Designing a nanobody against PTS sugar transporter subunit IIB

The target, PTS sugar transporter subunit IIB from Actinomycetes: MKIITVCTMGIGTSILLKMNVEKVLDQLGLSGSVEASDLGSARGASQSADLIMTNAEMARALSDVAVPVAVVHNFMDTEEIARALREAARQ

The starting binder, a nanobody of 116 residues: QLQLVESGGGLVQAGGSMRLSCAASGSVSDYLDGWHRQAPGKQRELVAAILDDRTYYDDSVKGRFTISRDNTKNTVYLQMNSLKVEDTAVYYCARNDTSNPDIEYWGQGTQVTVSS

Computed backbone of the complex, before any changes:
């Protein structure tokens, strides 16, 4: 499973989400790779990805991509991230 | 309110080592800390980040650079080994509040110059 995390904010936000998604993948025993991206690159990268994980604002900006987009409201909430990953794995 | 002050930059020969420090004022917990760099004519790029005991490194610096944090001094370090001319840049430290990660604090930067 290839996951793209998308944010437009500075140093931390997409890396924060990437680090926590990687933690949750490990906790769930799921294999996958997580790549942090900005909005400008995300549409192109989506062609080779299985899931985009992002916030509500960026999800609206990516409403035209074919890849599933999961919204995470609290990037520190590992239970929310786990639910999003489990839902994506059923598809 | 929160101030970040970098130090430790300067001139170093290729193959050498240098340690950057980023002293922070204020609270000592609940931050994602990172080092960025910007070379002339290039975009600023994330070099390394630390959250608690987890670290991130850009592929160009893995195995050569180490980020660490001393919470008793509220200070973040970047140990840079095996420096290359390509590492020449202004290095900035930055912090994101993990409770409100849109809030991002930056230092003023310190120049690192690697000579051949």
């Amino acid at each position: 499973m290839k996951i793209i995390t998308v944010c437009t904010m500075g140093i931390g936000t997409s890396i924060l989400l990437k680090m926590n998604v990687e933690k949750v993948l490990d906790q769930l025993g799921l294999s996958g790779s997580v790549e942090a991206s900005d909005l400008g690159s995300a549409r192109g990268a989506s062609q080779s990805a299985d899931l985009i994980m992002t916030n509500a604002e960026m999800a609206r900006a990516l409403s035209d991509v074919a890849v599933p987009v999961a919204v995470v409201h609290n990037f520190m909430d590992t239970e929310e991230i786990a639910r999003a990953l489990r839902e994506a794995a059923r598809q | 309110q929160l101030q970040l002050v970098e130090s430790g930059g300067g001139l170093v020969q290729a193959g050498g080592s240098m340690r950057l420090s980023c002293a922070a004022s204020g609270s000592v917990s609940d931050y994602l800390d990172g080092w960025h760099r910007q070379a002339p004519g290039k975009q600023r790029e994330l070099v390394a980040a630390i959250l608690d005991d987890r670290t991130y490194y850009d592929d160009s610096v893995k195995g050569r650079f180490t980020i660490s944090r001393d919470n008793t001094k509220n200070t973040v370090y970047l140990q840079m080994n095996s420096l290359k001319v390509e590492d020449t840049a202004v290095y900035y430290c930055a912090r994101n509040d993990t409770s409100n990660p849109d809030i991002e604090y930056w230092g003023q930067g310190t120049q690192v110059t690697v000579s051949s």

The site on the target includes a helical stretch, where Ile11, Gly12, Thr13, Ile15, Leu16 and Met19 offer a largely nonpolar surface beside the polar Lys18, Asn20, Glu22, Lys23 and Asp26. Loops add Met9, His73, Asn74, Phe75 and Met76. Numbering is sequential along each chain and follows no antibody scheme.

Every structure and outcome here comes from computer prediction, and none has been confirmed by experiment. Each round swaps residues in the binding loops (CDRs) of the current lead, the best binder so far. At first that is the starting design, which has no reliable placement on the target.

Q: What happens to predicted affinity when N96I replaces a polar CDR3 asparagine with a hydrophobic isoleucine?

A: It holds about steady, and the swap is not kept. Neither version docks convincingly, so contacts cannot explain the tie.

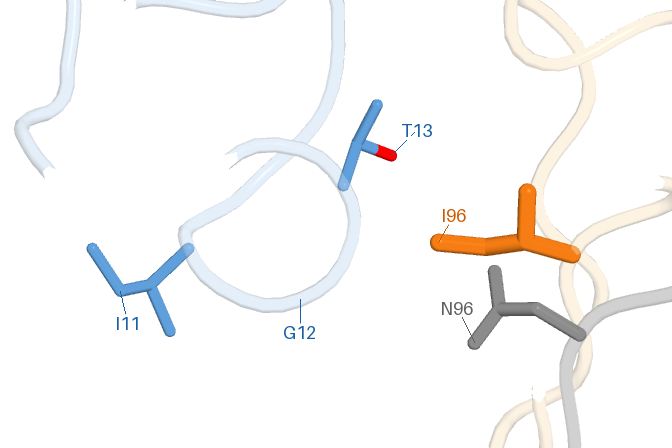
N96I near target Ile11, Gly12 and Thr13, with the old side chain gray, the new one orange and target residues blue. Dashes in these pictures mark polar contacts in a single prediction; the text counts only contacts that most of the models share.

Q: Would P101W, trading a rigid CDR3 proline for a bulky tryptophan, be preferred over the current lead?

A: No, the current lead is predicted to bind better and stays. Losing proline may loosen the loop, but without a dependable pose that is a guess.

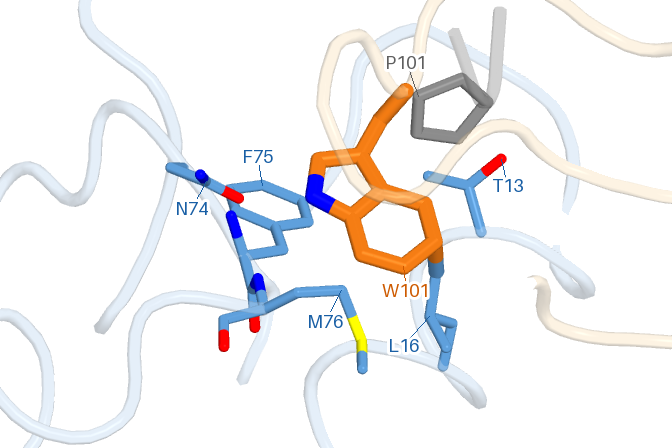
P101W with target Thr13, Leu16, Asn74, Phe75 and Met76.

Q: L32F and G34N put an aromatic ring and an amide into CDR1, while N96D adds an acid to CDR3. Is this an upgrade or a downgrade?

A: Neither; predicted binding moves sideways, and all three are set aside. The placement remains uncertain, and their separate effects are unknown.

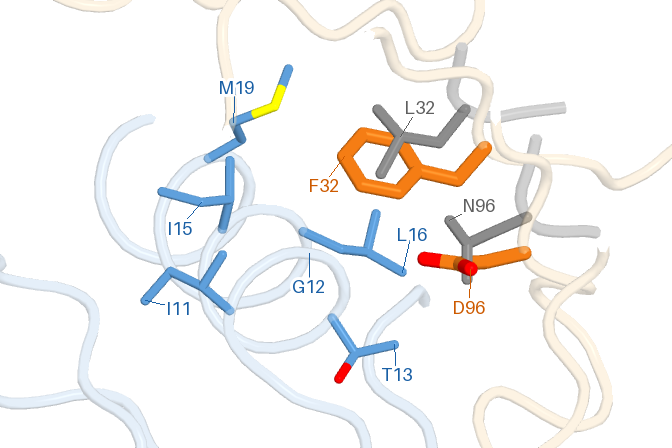
L32F and N96D with target Gly12, Thr13, Ile15 and Leu16.

Q: G34D adds an acid to CDR1, L51Y brings a ring to CDR2, and D102N removes a charge from CDR3. Which way does predicted affinity shift?

A: Downward, so the starting design remains the current lead. No trustworthy contacts show which swap is responsible.

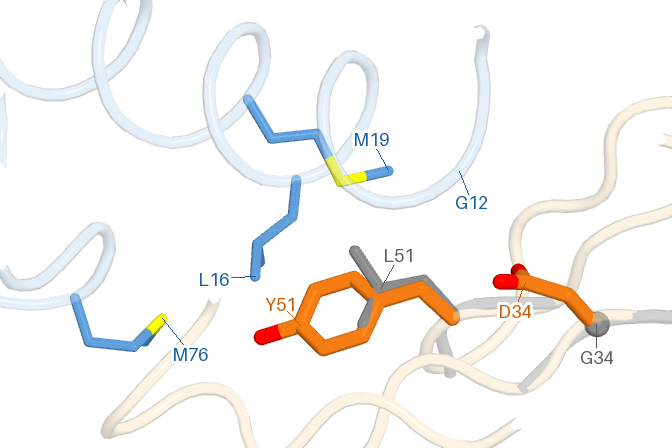
L51Y and G34D with target Gly12, Leu16, Met19 and Met76, the old binder overlaid on the new pose.

Q: What happens when N96T replaces the CDR3 amide with a small, branched threonine?

A: Predicted affinity is about the same, and asparagine stays. Like isoleucine, threonine here is not enough to settle the binder onto the target.

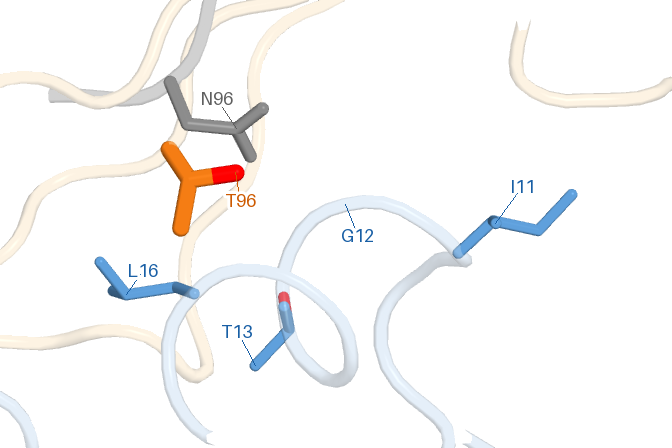
N96T with target Ile11, Gly12, Thr13 and Leu16.

Q: Would L32H, which gives up a CDR1 leucine for a polar ring, be preferred for engaging the target?

A: No, modelled binding is weaker and leucine is retained. The position may prefer a nonpolar side chain, though the pose is too doubtful to show why.

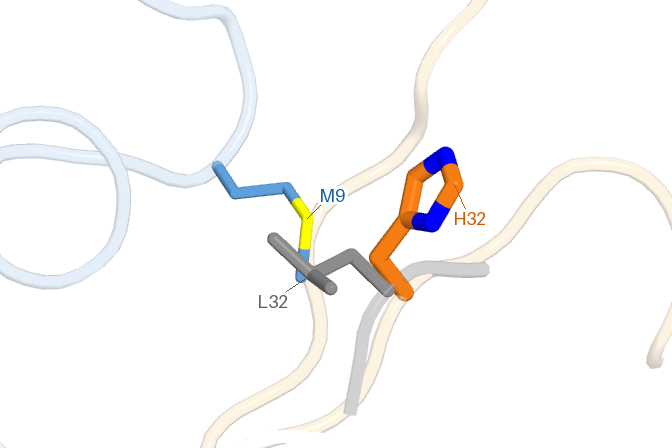
L32H with target Met9, the old binder overlaid on the new pose.

Q: Is R54Y, exchanging a positively charged CDR2 arginine for a neutral aromatic residue, an upgrade or a downgrade?

A: A predicted downgrade, and it is dropped. The charge may matter, but neither design yields reliable contacts to check.

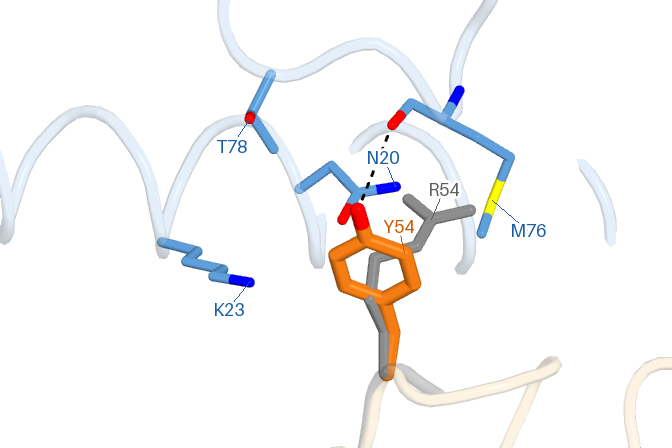
R54Y with target Asn20, Lys23, Met76 and Thr78, the old binder overlaid on the new pose.

Q: In which direction does R54N, putting a short, neutral amide at that same position, shift affinity?

A: Downward; affinity is expected to drop, and arginine stays. The docking is still unresolved, but losses with two quite different replacements suggest that arginine's charge or reach is useful.

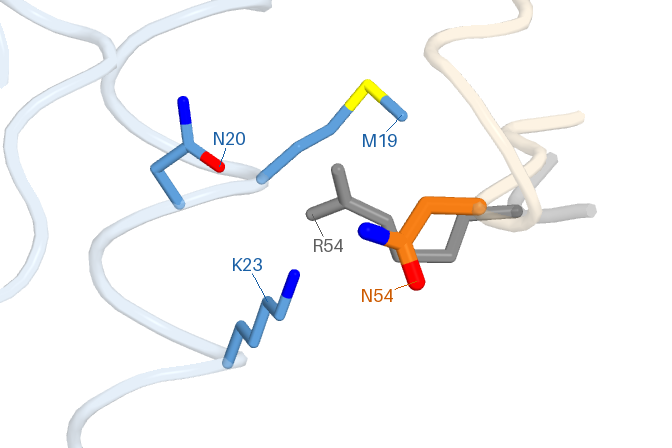
R54N with target Met19, Asn20 and Lys23.

Q: Binder Tyr56, in CDR2, has no contacts that can be assigned. What happens when Y56D turns it into a small acid?

A: Predicted affinity rises, and this variant becomes the current lead. A credible pose emerges, in which binder Asp56 forms a salt bridge with target Lys18 and rests against target Met19. Pairing opposite charges probably helps fix the binder's orientation on the helix, and removing the bulky ring may also help.

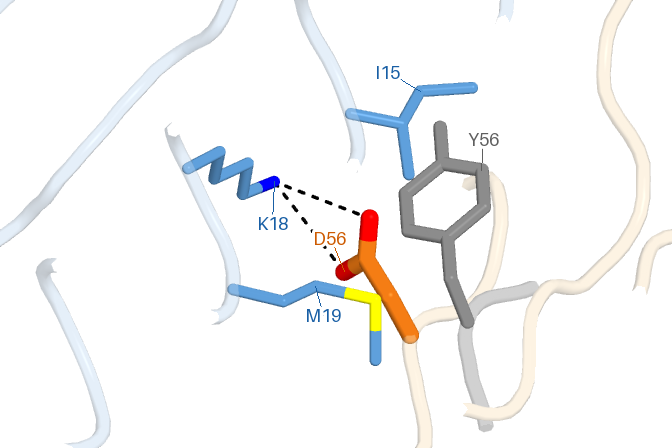
Y56D with target Ile15, Lys18 and Met19.

Q: Binder Leu32 lies against target Gly12, Ile15 and Leu16. In the binder's CDR3, Asn96 meets target Gly12, while Asn100 has no consistent partner. Would L32Y, N96F and N100D together be preferred over the current lead?

A: No, the current lead is predicted to bind far better and is kept. The variant loses its defined pose. Two new rings may crowd the helix around target Gly12, although the added acid could share the blame.

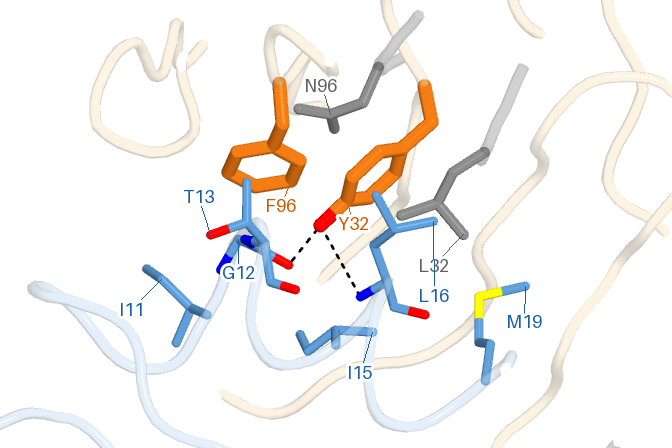
L32Y and N96F with target Gly12, Thr13, Ile15 and Leu16.

Q: This round combines L32Y, at the same helix contact, with L51T and R54K. Binder Leu51 touches target Leu16 and Met19, while binder Arg54 lies along target Lys23 and forms a salt bridge with target Asp26. Upgrade or downgrade?

A: A large predicted downgrade, and nothing carries forward. The binder again cannot be placed reliably. Tyrosine at position 32 is common to both collapses, but is never tested alone. Threonine also offers less nonpolar surface than leucine, and lysine has less reach than arginine.

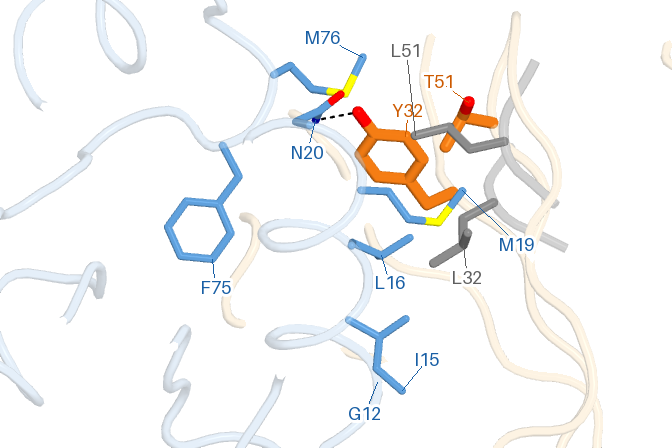
L32Y and L51T with target Gly12, Ile15, Leu16 and Met19.

Q: Binder Leu32 and Asn96 both meet the helix at target Gly12, and binder Asp102 only grazes target Thr8, Met9 and Thr13. Which way do L32M, N96L and D102L shift affinity?

A: Upward, by prediction, and all three join Y56D in the current lead. Binder Met32 keeps leucine's contacts with target Gly12, Ile15 and Leu16. Binder Leu96 sits against target Thr13 and Leu16, and binder Leu102 against target Met9. Elsewhere, target Leu16 gains binder Thr98 as a partner and loses binder Pro101. Flexible, nonpolar side chains plausibly cover this greasy patch better than an amide and an acid, but no single swap can take the credit.

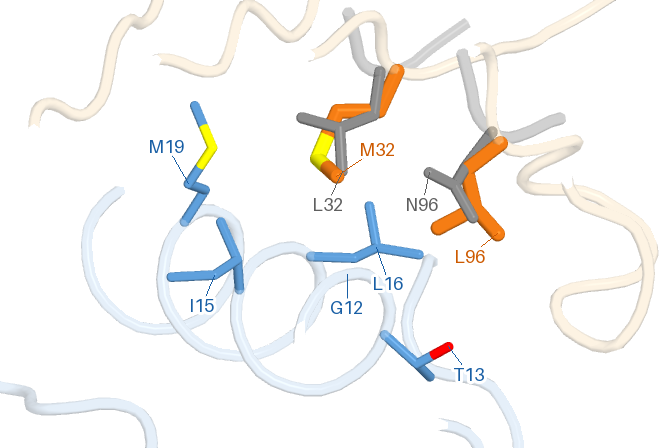
L32M and N96L with target Gly12, Thr13, Ile15 and Leu16.

Q: Binder Val28, in CDR1, and Asn100 make no lasting contact, while binder Leu102 touches target Met9. What happens when V28T, N100D and L102E are introduced?

A: Computed affinity falls, so the current lead stands. The binder's Thr28 and Asp100 find no partners, its Glu102 still touches target Met9, and its Thr98 loses target Leu16. Placing a charge against methionine may be costly, since acids prefer to stay in water, though the other swaps could contribute.

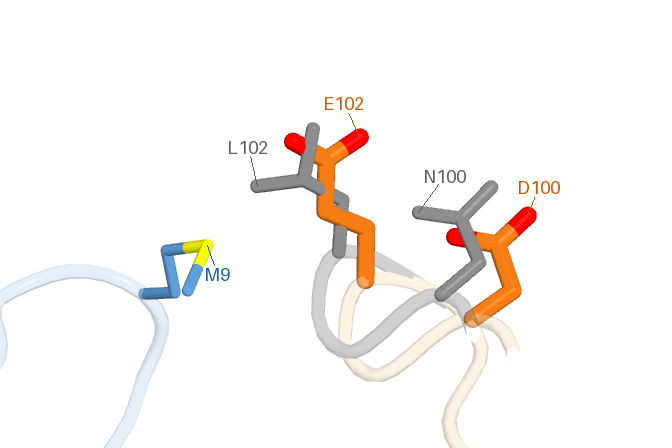
L102E and N100D with target Met9.

Q: Would N100Y, placing a tyrosine at that unengaged CDR3 position, be preferred over the current lead?

A: Yes, it is predicted to bind better and is carried forward. Binder Tyr100 leans on target Asn74 and hydrogen bonds to the backbone of target Phe75, while binder Leu102 gains contact with target Leu16. Tyrosine seems long enough to reach a loop that asparagine and aspartate do not, widening the interface.

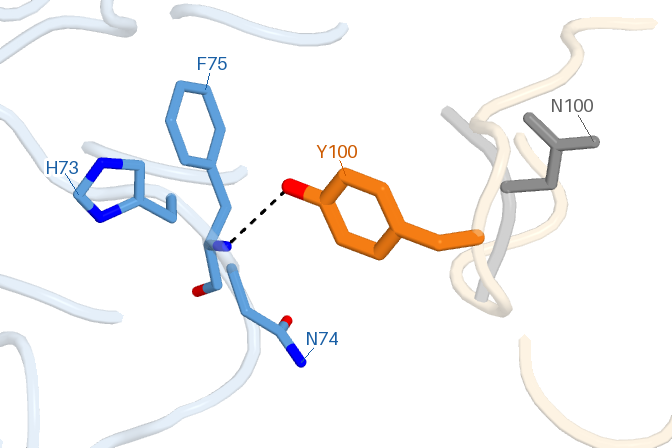
N100Y with target His73, Asn74 and Phe75.

Q: Binder Arg54 still contacts target Lys23 and pairs with target Asp26. Is R54K alone, which preserves the positive charge, an upgrade or a downgrade?

A: A downgrade in modelled binding, so arginine remains. Binder Lys54 loses both contacts and merely brushes target Met19. Charge alone appears insufficient. Arginine's longer reach and broad, hydrogen-bonding tip probably matter, which also fits the losses with tyrosine and asparagine.

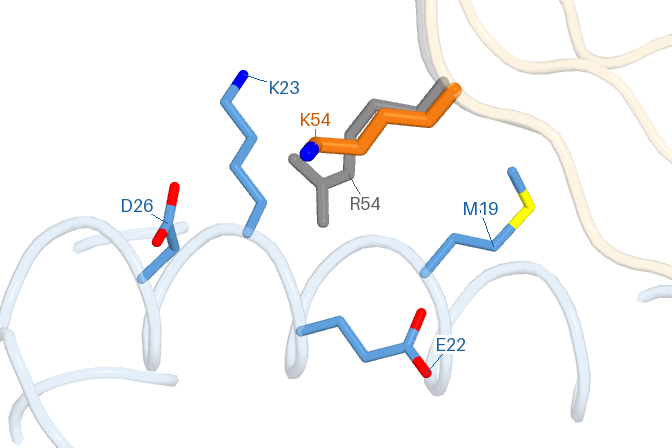
R54K with target Met19, Glu22, Lys23 and Asp26.

Q: Binder Met32 spans target Gly12, Ile15 and Leu16. In which direction does M32V, bringing a shorter, branched hydrophobic side chain, shift affinity?

A: Sharply downward in the prediction, and methionine stays. Binder Val32 reaches only target Leu16. Binder Leu51 also loses target Leu16, and binder Leu102 loses target Met9. Valine is probably too short to fill this space, and the poorer fit seems to disturb the other two loops.

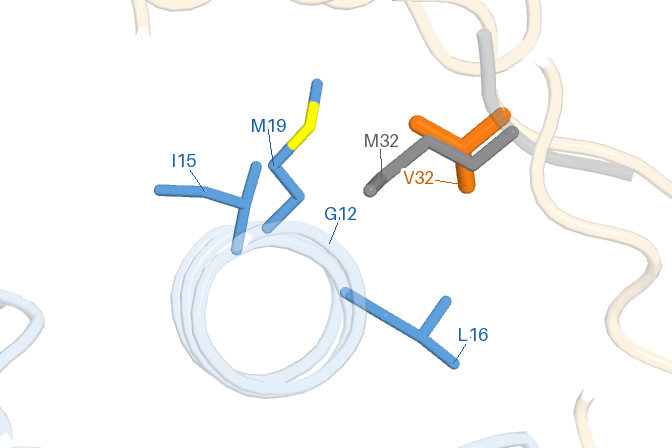
M32V with target Gly12, Ile15, Leu16 and Met19.

The best design overall carries L32M, Y56D, N96L, N100Y and D102L: QLQLVESGGGLVQAGGSMRLSCAASGSVSDYMDGWHRQAPGKQRELVAAILDDRTDYDDSVKGRFTISRDNTKNTVYLQMNSLKVEDTAVYYCARLDTSYPLIEYWGQGTQVTVSS

It is predicted to bind far better than the starting design, with moderate confidence in the modelled interface.

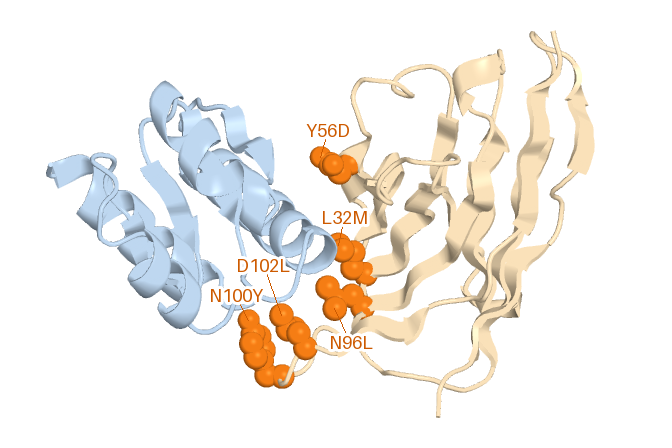
The final complex, with the target pale blue, the binder pale orange and side chains that differ from the start as orange spheres.

Q: What does this target want from a binder?

A: The predictions favor nonpolar cover for target Met9 and the helix face from Gly12 to Met19. The binder supplies it through Met32, Leu51, Leu96 and Leu102, helped by its framework Leu46 on target Ile15 and its Thr98 on target Leu16 and Met76. Position 32 appears to need the reach of methionine or leucine. The leucines at 96 and 102 are supported only as a group with Met32.

Around that core, the predictions favor a small acid at binder position 56 for target Lys18, despite the nearby like charge of target Glu22. They also favor arginine at 54 for target Asp26, and tyrosine at 100 for the target loop at Asn74 and Phe75.

On the binder, they disfavor valine or histidine at 32, tryptophan at 101 and every tested replacement for Arg54, even lysine. Tyrosine at 32, phenylalanine at 96, replacements for Leu51 and acids at 100 or 102 also deserve caution, though that evidence comes only from combined swaps.